The target is an Apea-like HEPN domain-containing protein from Xanthomonadaceae.

Target sequence: MNVEHHTALKLLMAFSRIEFALKQIPEFVNGAVGNTPDTQWSAFYVHVRWNIQSQLNQEDKDLLLGTGPNDPPPMKMQVSAQHRIEFVDAPLGNGPEGDRLIDAARRVRNNLVHGGKEHARQQRYPGHDDRLARAAINVMFLAMASHPEVSQLAFYD

Starting nanobody, numbered sequentially along the chain: QVQLVESGGGLVQAGGSLRLSCAASRRTFNILSMAWFRQAPGKEREFVAKIRFLRGITTYGDSVKGRFTISRDNAEYLVYLQMDSLKPEDTAVYYCAARVVGITADEDMVKEYWGQGTQVTVSS

Co-folded model of the target and the binder:
Amino acid sequence: MNVEHHTALKLLMAFSRIEFALKQIPEFVNGAVGNTPDTQWSAFYVHVRWNIQSQLNQEDKDLLLGTGPNDPPPMKMQVSAQHRIEFVDAPLGNGPEGDRLIDAARRVRNNLVHGGKEHARQQRYPGHDDRLARAAINVMFLAMASHPEVSQLAFYD
Amino acid sequence: QVQLVESGGGLVQAGGSLRLSCAASRRTFNILSMAWFRQAPGKEREFVAKIRFLRGITTYGDSVKGRFTISRDNAEYLVYLQMDSLKPEDTAVYYCAARVVGITADEDMVKEYWGQGTQVTVSS
Repeated sequence: MNVEHHTALKLLMAFSRIEFALKQIPEFVNGAVGNTPDTQWSAFYVHVRWNIQSQLNQEDKDLLLGTGPNDPPPMKMQVSAQHRIEFVDAPLGNGPEGDRLIDAARRVRNNLVHGGKEHARQQRYPGHDDRLARAAINVMFLAMASHPEVSQLAFYD
Repeated sequence: QVQLVESGGGLVQAGGSLRLSCAASRRTFNILSMAWFRQAPGKEREFVAKIRFLRGITTYGDSVKGRFTISRDNAEYLVYLQMDSLKPEDTAVYYCAARVVGITADEDMVKEYWGQGTQVTVSS
């Protein structure tokens, strides 16, 4: 498979823990009273972007942003004009580097969960998905470690 | 890597008081909690007290409740154990422990660190 089993599990668990924590903090939760809550990621970015930008190693940044010599960034999953799921090469935008790194990590998780990786791209870039998954874990761990309330809520103690 | 250094152990008479300190080697936002454990010769390690860094919530073992107080210095990663009304049964090596969030894919999500311990001896 594209990602080693242990690495995939750790990535999914990291996202599970951080989103659980974010939904418990009013600033980081979306939703009307009585409705299913959703995570307000953009509010969380404000708190952690500079720590991620300053502390994430350059190899992981290049991998996630697609600025390395040999590796494309994670694909975007979107709805096609035919209302089917597709994966496209799309930019991460022009926002702060820390925000784009988190956005890239979220694409890696979404692509893993929905199983929609192109076989041709995997064959062209062997081992790339596993390297992306590890980089995304580093971003999520650093984000949690940069926010005391999120880290405390993410890891019941 | 976090290193924990205990201090404040020693010899004290029954009924007396002693204050233990535990210092973490680096300031980070990723420490979840710090705790004290103790081990007397021939016995298993016993939980004494814990403080969660979020809101400073404390928990105590039944044998020390009401006599021991755990606290944290807000400005530093320093944790104290105030031990009052000491009994000979409190004689043990006291260990500081910390639970810390991992920061890389190569680490466990939560890591546990232990100090070397400090001897507390309560004489009759």

All structures and binding effects described here are computed rather than measured, and may be mistaken.

The first variant combines K50Y in CDR2 with V101K and I103E in CDR3, and predicted binding is greatly reduced. In the starting nanobody, Lys50 hydrogen-bonds to the backbone of target Asp157, Val101 rests on target Phe155, and Ile103 grazes a mostly nonpolar patch. The variant cannot be placed reliably. Two new charges beside hydrophobic surface may be costly, as may losing the lysine.

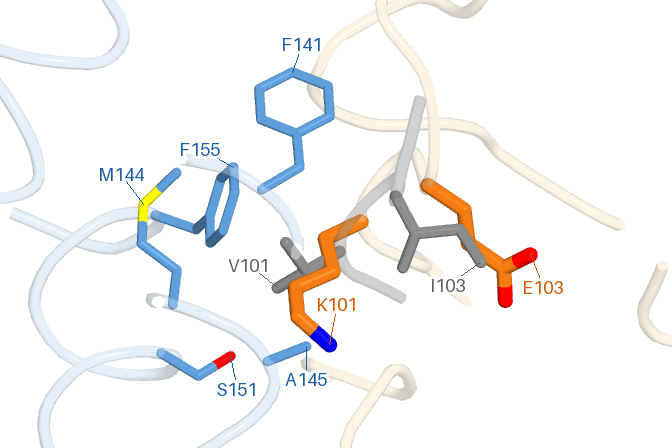
V101K and I103E near target Phe141, Met144 and Phe155, with old side chains gray, new ones orange and target residues blue. These views use one predicted model apiece and draw its polar contacts as dashes; the discussion ignores those that don't recur across predictions.

With S33L in CDR1 and L54F in CDR2, predicted binding is essentially unchanged. Leu33 cannot make the serine's hydrogen bond to target Asp157, and the binder's backbone bonds to target Gln152 also disappear. Phe54 adds target Pro148 to the leucine's contacts, so gains and losses may cancel.

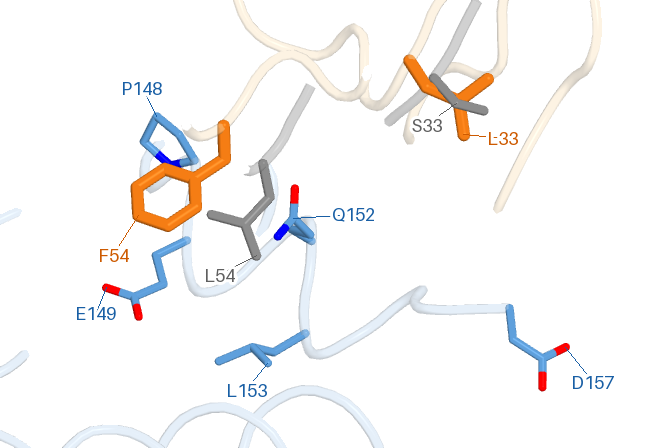
S33L and L54F with target Pro148, Glu149, Gln152 and Asp157.

The pair L32Y and L54M comes out behind. Binder Leu32 lies against target Ser151, Gln152 and Phe155, and binder Leu54 against target Glu149 and Gln152. With no dependable model of the new complex, the cause is unresolved.

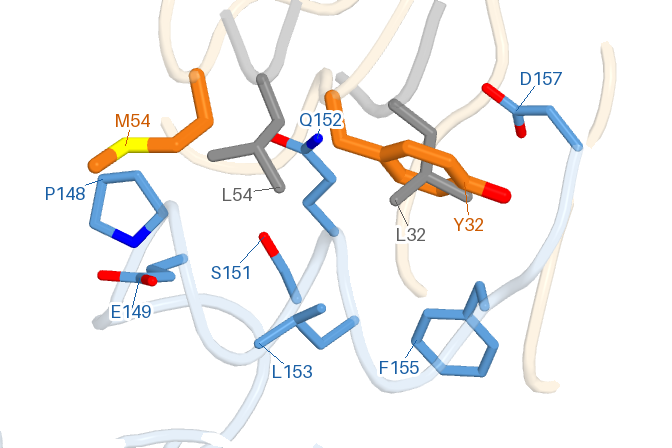
L32Y and L54M with target Glu149, Ser151, Gln152 and Phe155.

R52K in CDR2, together with T104S and A105F in CDR3, leaves the prediction about level. Lys52 still meets target Asp157, and Ser104 is as peripheral as the threonine. Phe105 retains the alanine's backbone hydrogen bonds to target Lys10 and Asn138 and its packing on Arg134 and Ile137. Its ring also reaches target Thr7, without evident net benefit.

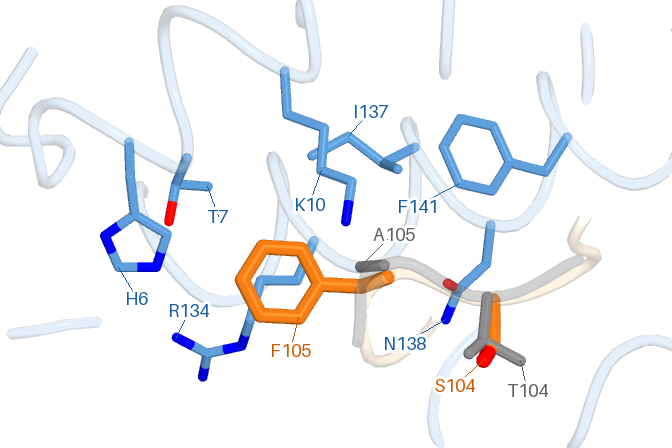
A105F and T104S with target Thr7, Lys10, Arg134 and Asn138.

When F53R and A105T are introduced, the modelled interaction gets weaker. Binder Phe53 only brushes the target, whereas Arg53 bonds to the backbone of target Ala145 and lies on Pro148. Thr105 preserves the alanine's contacts. However, binder Ile31 and Leu32 lose their backbone bonds to target Gln152, which may outweigh the additions.

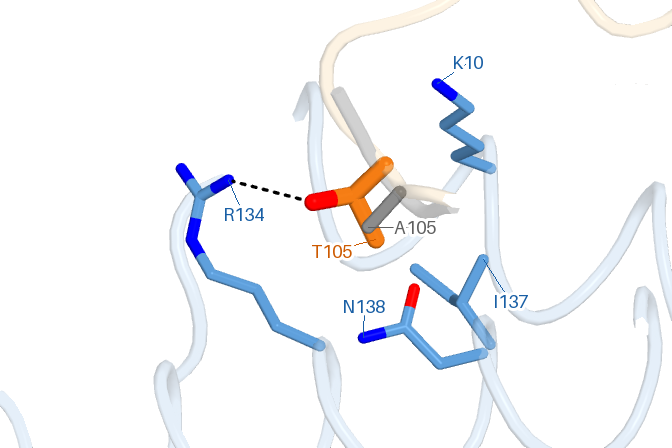
A105T with target Lys10, Arg134, Ile137 and Asn138.

Combining L32F, R52K and L54N improves predicted binding. Phe32 covers the leucine's site and extends to target Asp157. Lys52 hydrogen-bonds to the backbone of that aspartate, where the arginine only packed, and Asn54 sits against target Pro148 and Glu149. A broader ring and an added polar bond are plausible contributors, although neither is isolated. All three substitutions are carried forward as the current lead.

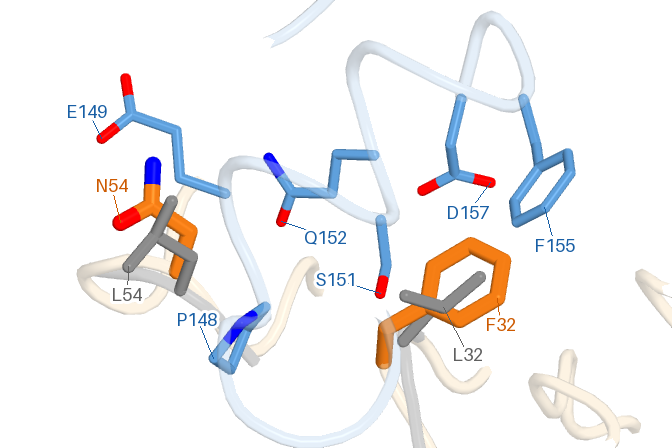
L32F and L54N with target Pro148, Glu149, Gln152 and Phe155, the earlier binder superimposed on the new pose.

N30G in CDR1 and F53E in CDR2 come out ahead of the current lead. Gly30, like the asparagine, hardly reaches target Ala145, while Glu53 packs against target Pro148, which the phenylalanine only skimmed. Elsewhere, binder Phe29 gains target Ser146, and binder Val101 trades target Phe155 for Phe141 and Met144. The loops may be settling differently, and both substitutions are retained.

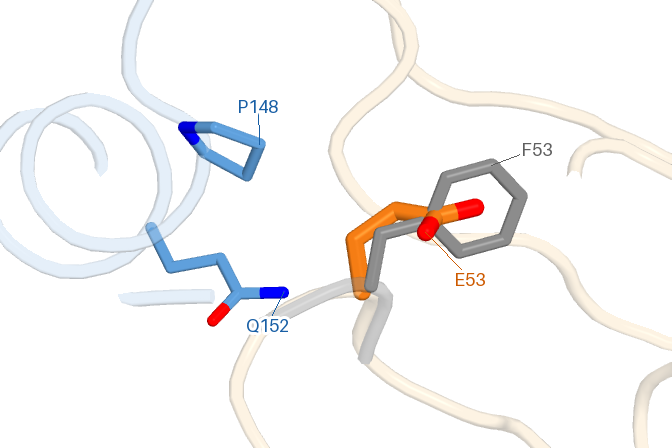
F53E with target Pro148 and Gln152.

For F32N, K50L and D106F, predicted binding falls sharply, and no credible pose emerges. The variant gives up the ring that spans target Ser151, Gln152, Phe155 and Asp157, a lysine near that aspartate, and the salt bridge from binder Asp106 to target Arg134. Any of these losses could matter.

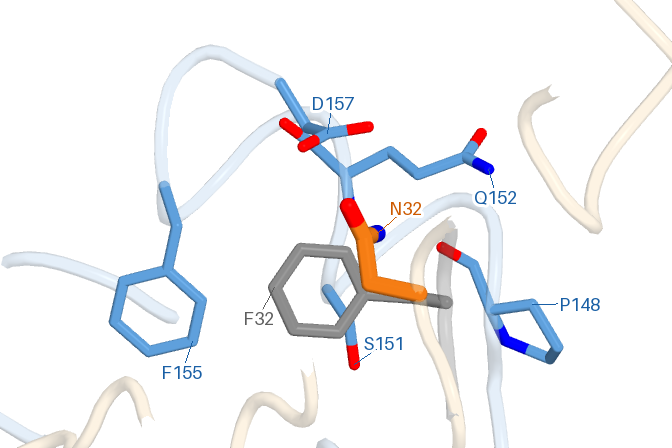
F32N with target Ser151, Gln152 and Phe155, overlaid on the earlier design's pose.

A variant carrying T104I and A105T finishes far behind in the prediction. Binder Thr104 lightly touches target Asn138 and Phe141, next to the backbone bonds of binder Ala105. The new arrangement is uncertain, but two adjacent β-branched residues might distort this turn. A105T has now appeared in two weaker variants, though never alone.

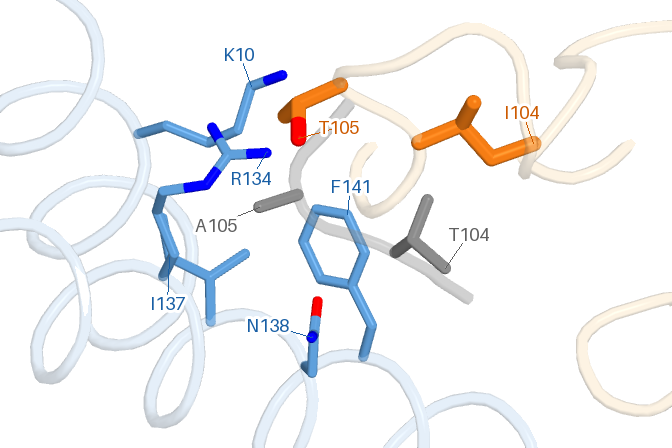
T104I and A105T with target Lys10, Asn138 and Phe141, overlaid on the earlier design's pose.

V101F with D106E makes the modelled interaction much weaker, leaving the binder's position unresolved. Binder Val101 fits against target Phe141, Met144 and Ala145, where a ring may be too bulky. Glu106 keeps the aspartate's charge, but its extra length could misalign the salt bridge to target Arg134.

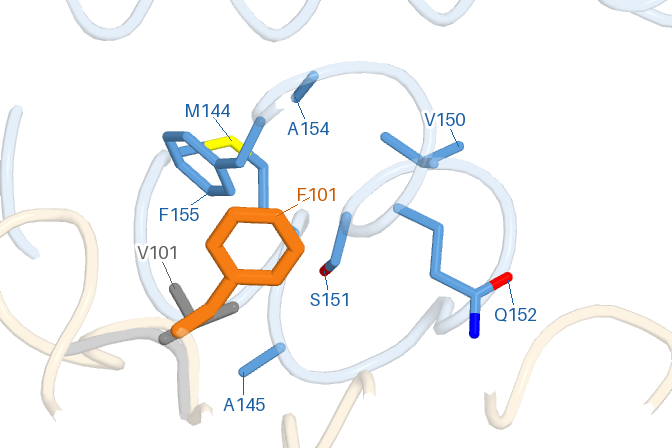
V101F with target Met144, Ala145 and Phe155, overlaid on the earlier design's pose.

The single CDR3 substitution M109R greatly reduces predicted binding. The methionine occupies a hydrophobic site formed by target Met13, Ala14, Phe141 and Phe155. Of these, Arg109 keeps only Phe155, and it brings its positive charge close to target Arg17. Binder Ser33 and Lys52 also lose their hydrogen bonds to target Asp157. Lost nonpolar packing and charge repulsion are the likely causes.

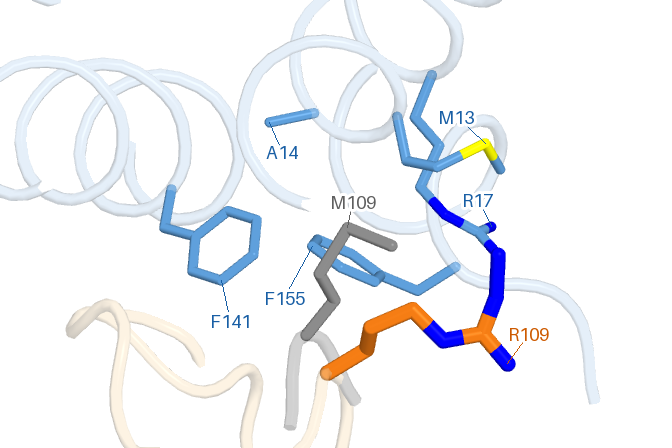
M109R with target Met13, Ala14, Arg17, Phe141 and Phe155.

E107K, also in CDR3, comes out far behind and yields no trustworthy complex. Binder Glu107 bonds to target Lys10 through its backbone, which a lysine could in principle also do. The result therefore points to the side chain, perhaps because a negative charge suits the neighborhood of Lys10 and a positive one is repelled.

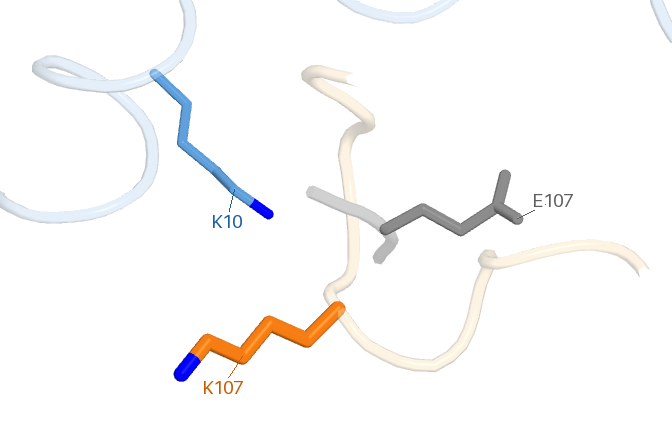
E107K with target Lys10.

With K50R, I103L and E107N, the modelled interaction weakens greatly. Arg50 makes no lasting contact, and Leu103 only grazes target Leu142, against which the isoleucine packs. Asn107 keeps the backbone bond to target Lys10 but lacks the negative charge. Binder Ser33 and Lys52 again release target Asp157, suggesting disruption at several points.

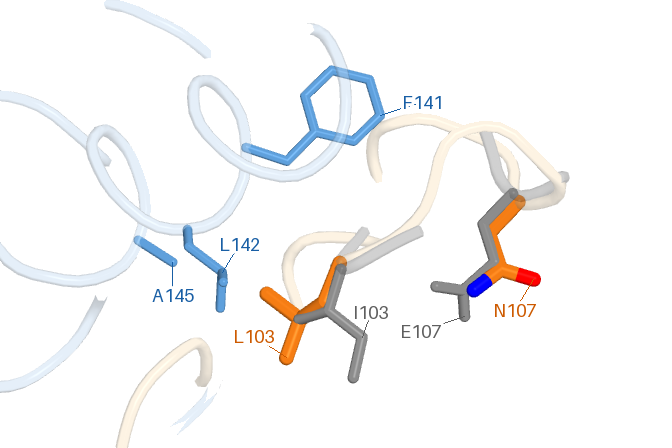
I103L and E107N with target Phe141, Leu142 and Ala145.

Predicted binding is effectively unchanged by R27L in CDR1. Neither side chain engages the target consistently, which probably explains the tolerance, and the current lead keeps its arginine.

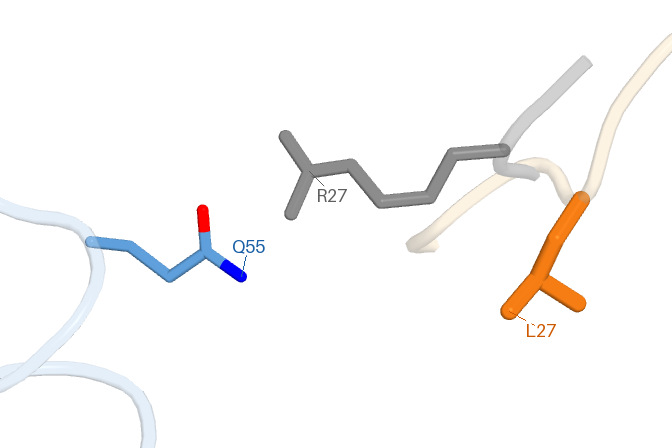
R27L with target Gln55.

M34T, at the end of CDR1, strengthens the modelled interaction and is carried forward. Neither methionine nor threonine makes steady contact with the target. Nevertheless, binder Phe29 gains target Gln55, binder Arg99 bonds to the backbone of target Phe155, and binder Met109 reaches target Arg17. The effect is presumably indirect, perhaps through the packing that supports the loops.

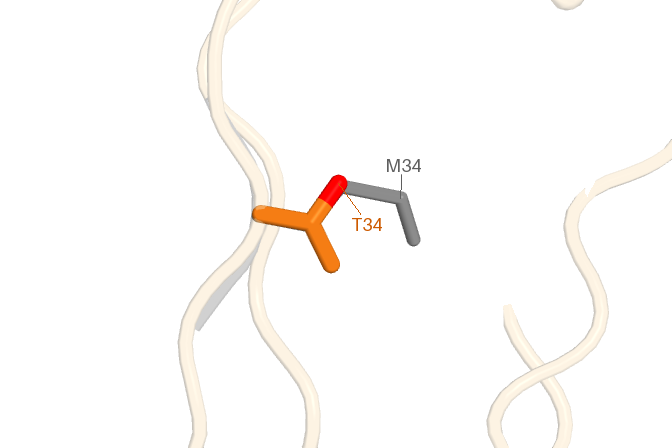
M34T, with no target residue close enough to be drawn.

The best design carries N30G, L32F, M34T, R52K, F53E and L54N, and its predicted binding is greatly improved over the start, with a confidently modelled interface.

Final nanobody: QVQLVESGGGLVQAGGSLRLSCAASRRTFGIFSTAWFRQAPGKEREFVAKIKENRGITTYGDSVKGRFTISRDNAEYLVYLQMDSLKPEDTAVYYCAARVVGITADEDMVKEYWGQGTQVTVSS

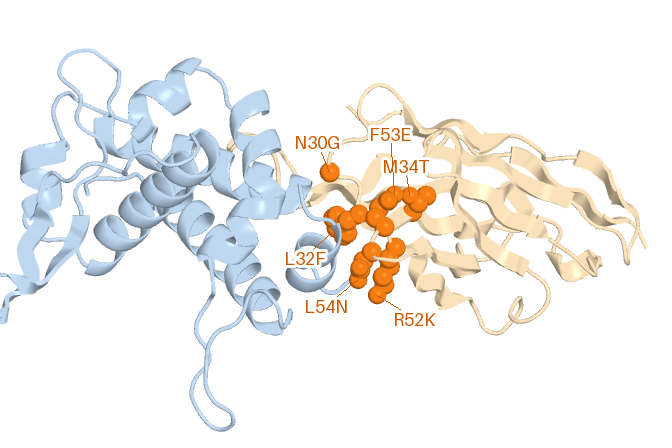
The whole final complex, with the target pale blue, the binder pale orange and side chains that differ from the start as orange spheres.

Against this target, the predictions favor a nonpolar core bordered by polar anchors. Binder Met109 fills the site around target Met13, Phe141 and Phe155, supported by aliphatic residues at binder positions 101, 103 and 110. Binder Phe32 covers target Gln152 and Phe155, and binder Phe29 lies over target Ala145. At one edge, target Asp157 is held by binder Ser33, Lys50, Lys52 and Arg99, a cluster of hydrogen-bond donors and positive charges. At the other, the binder backbone at 105 and 107 bonds to target Lys10 and Asn138, while binder Asp106 pairs with target Arg134.

The predictions also favor threonine at binder position 34 and, on evidence from combined substitutions, Gly30 and polar residues at 53 and 54, specifically glutamate and asparagine. They most clearly disfavor positive charge at binder positions 107 and 109, near target Lys10 and Arg17. More tentatively, they argue against replacing binder Lys50 or Asp106, adding bulk or charge at 101, or placing β-branched residues at 105.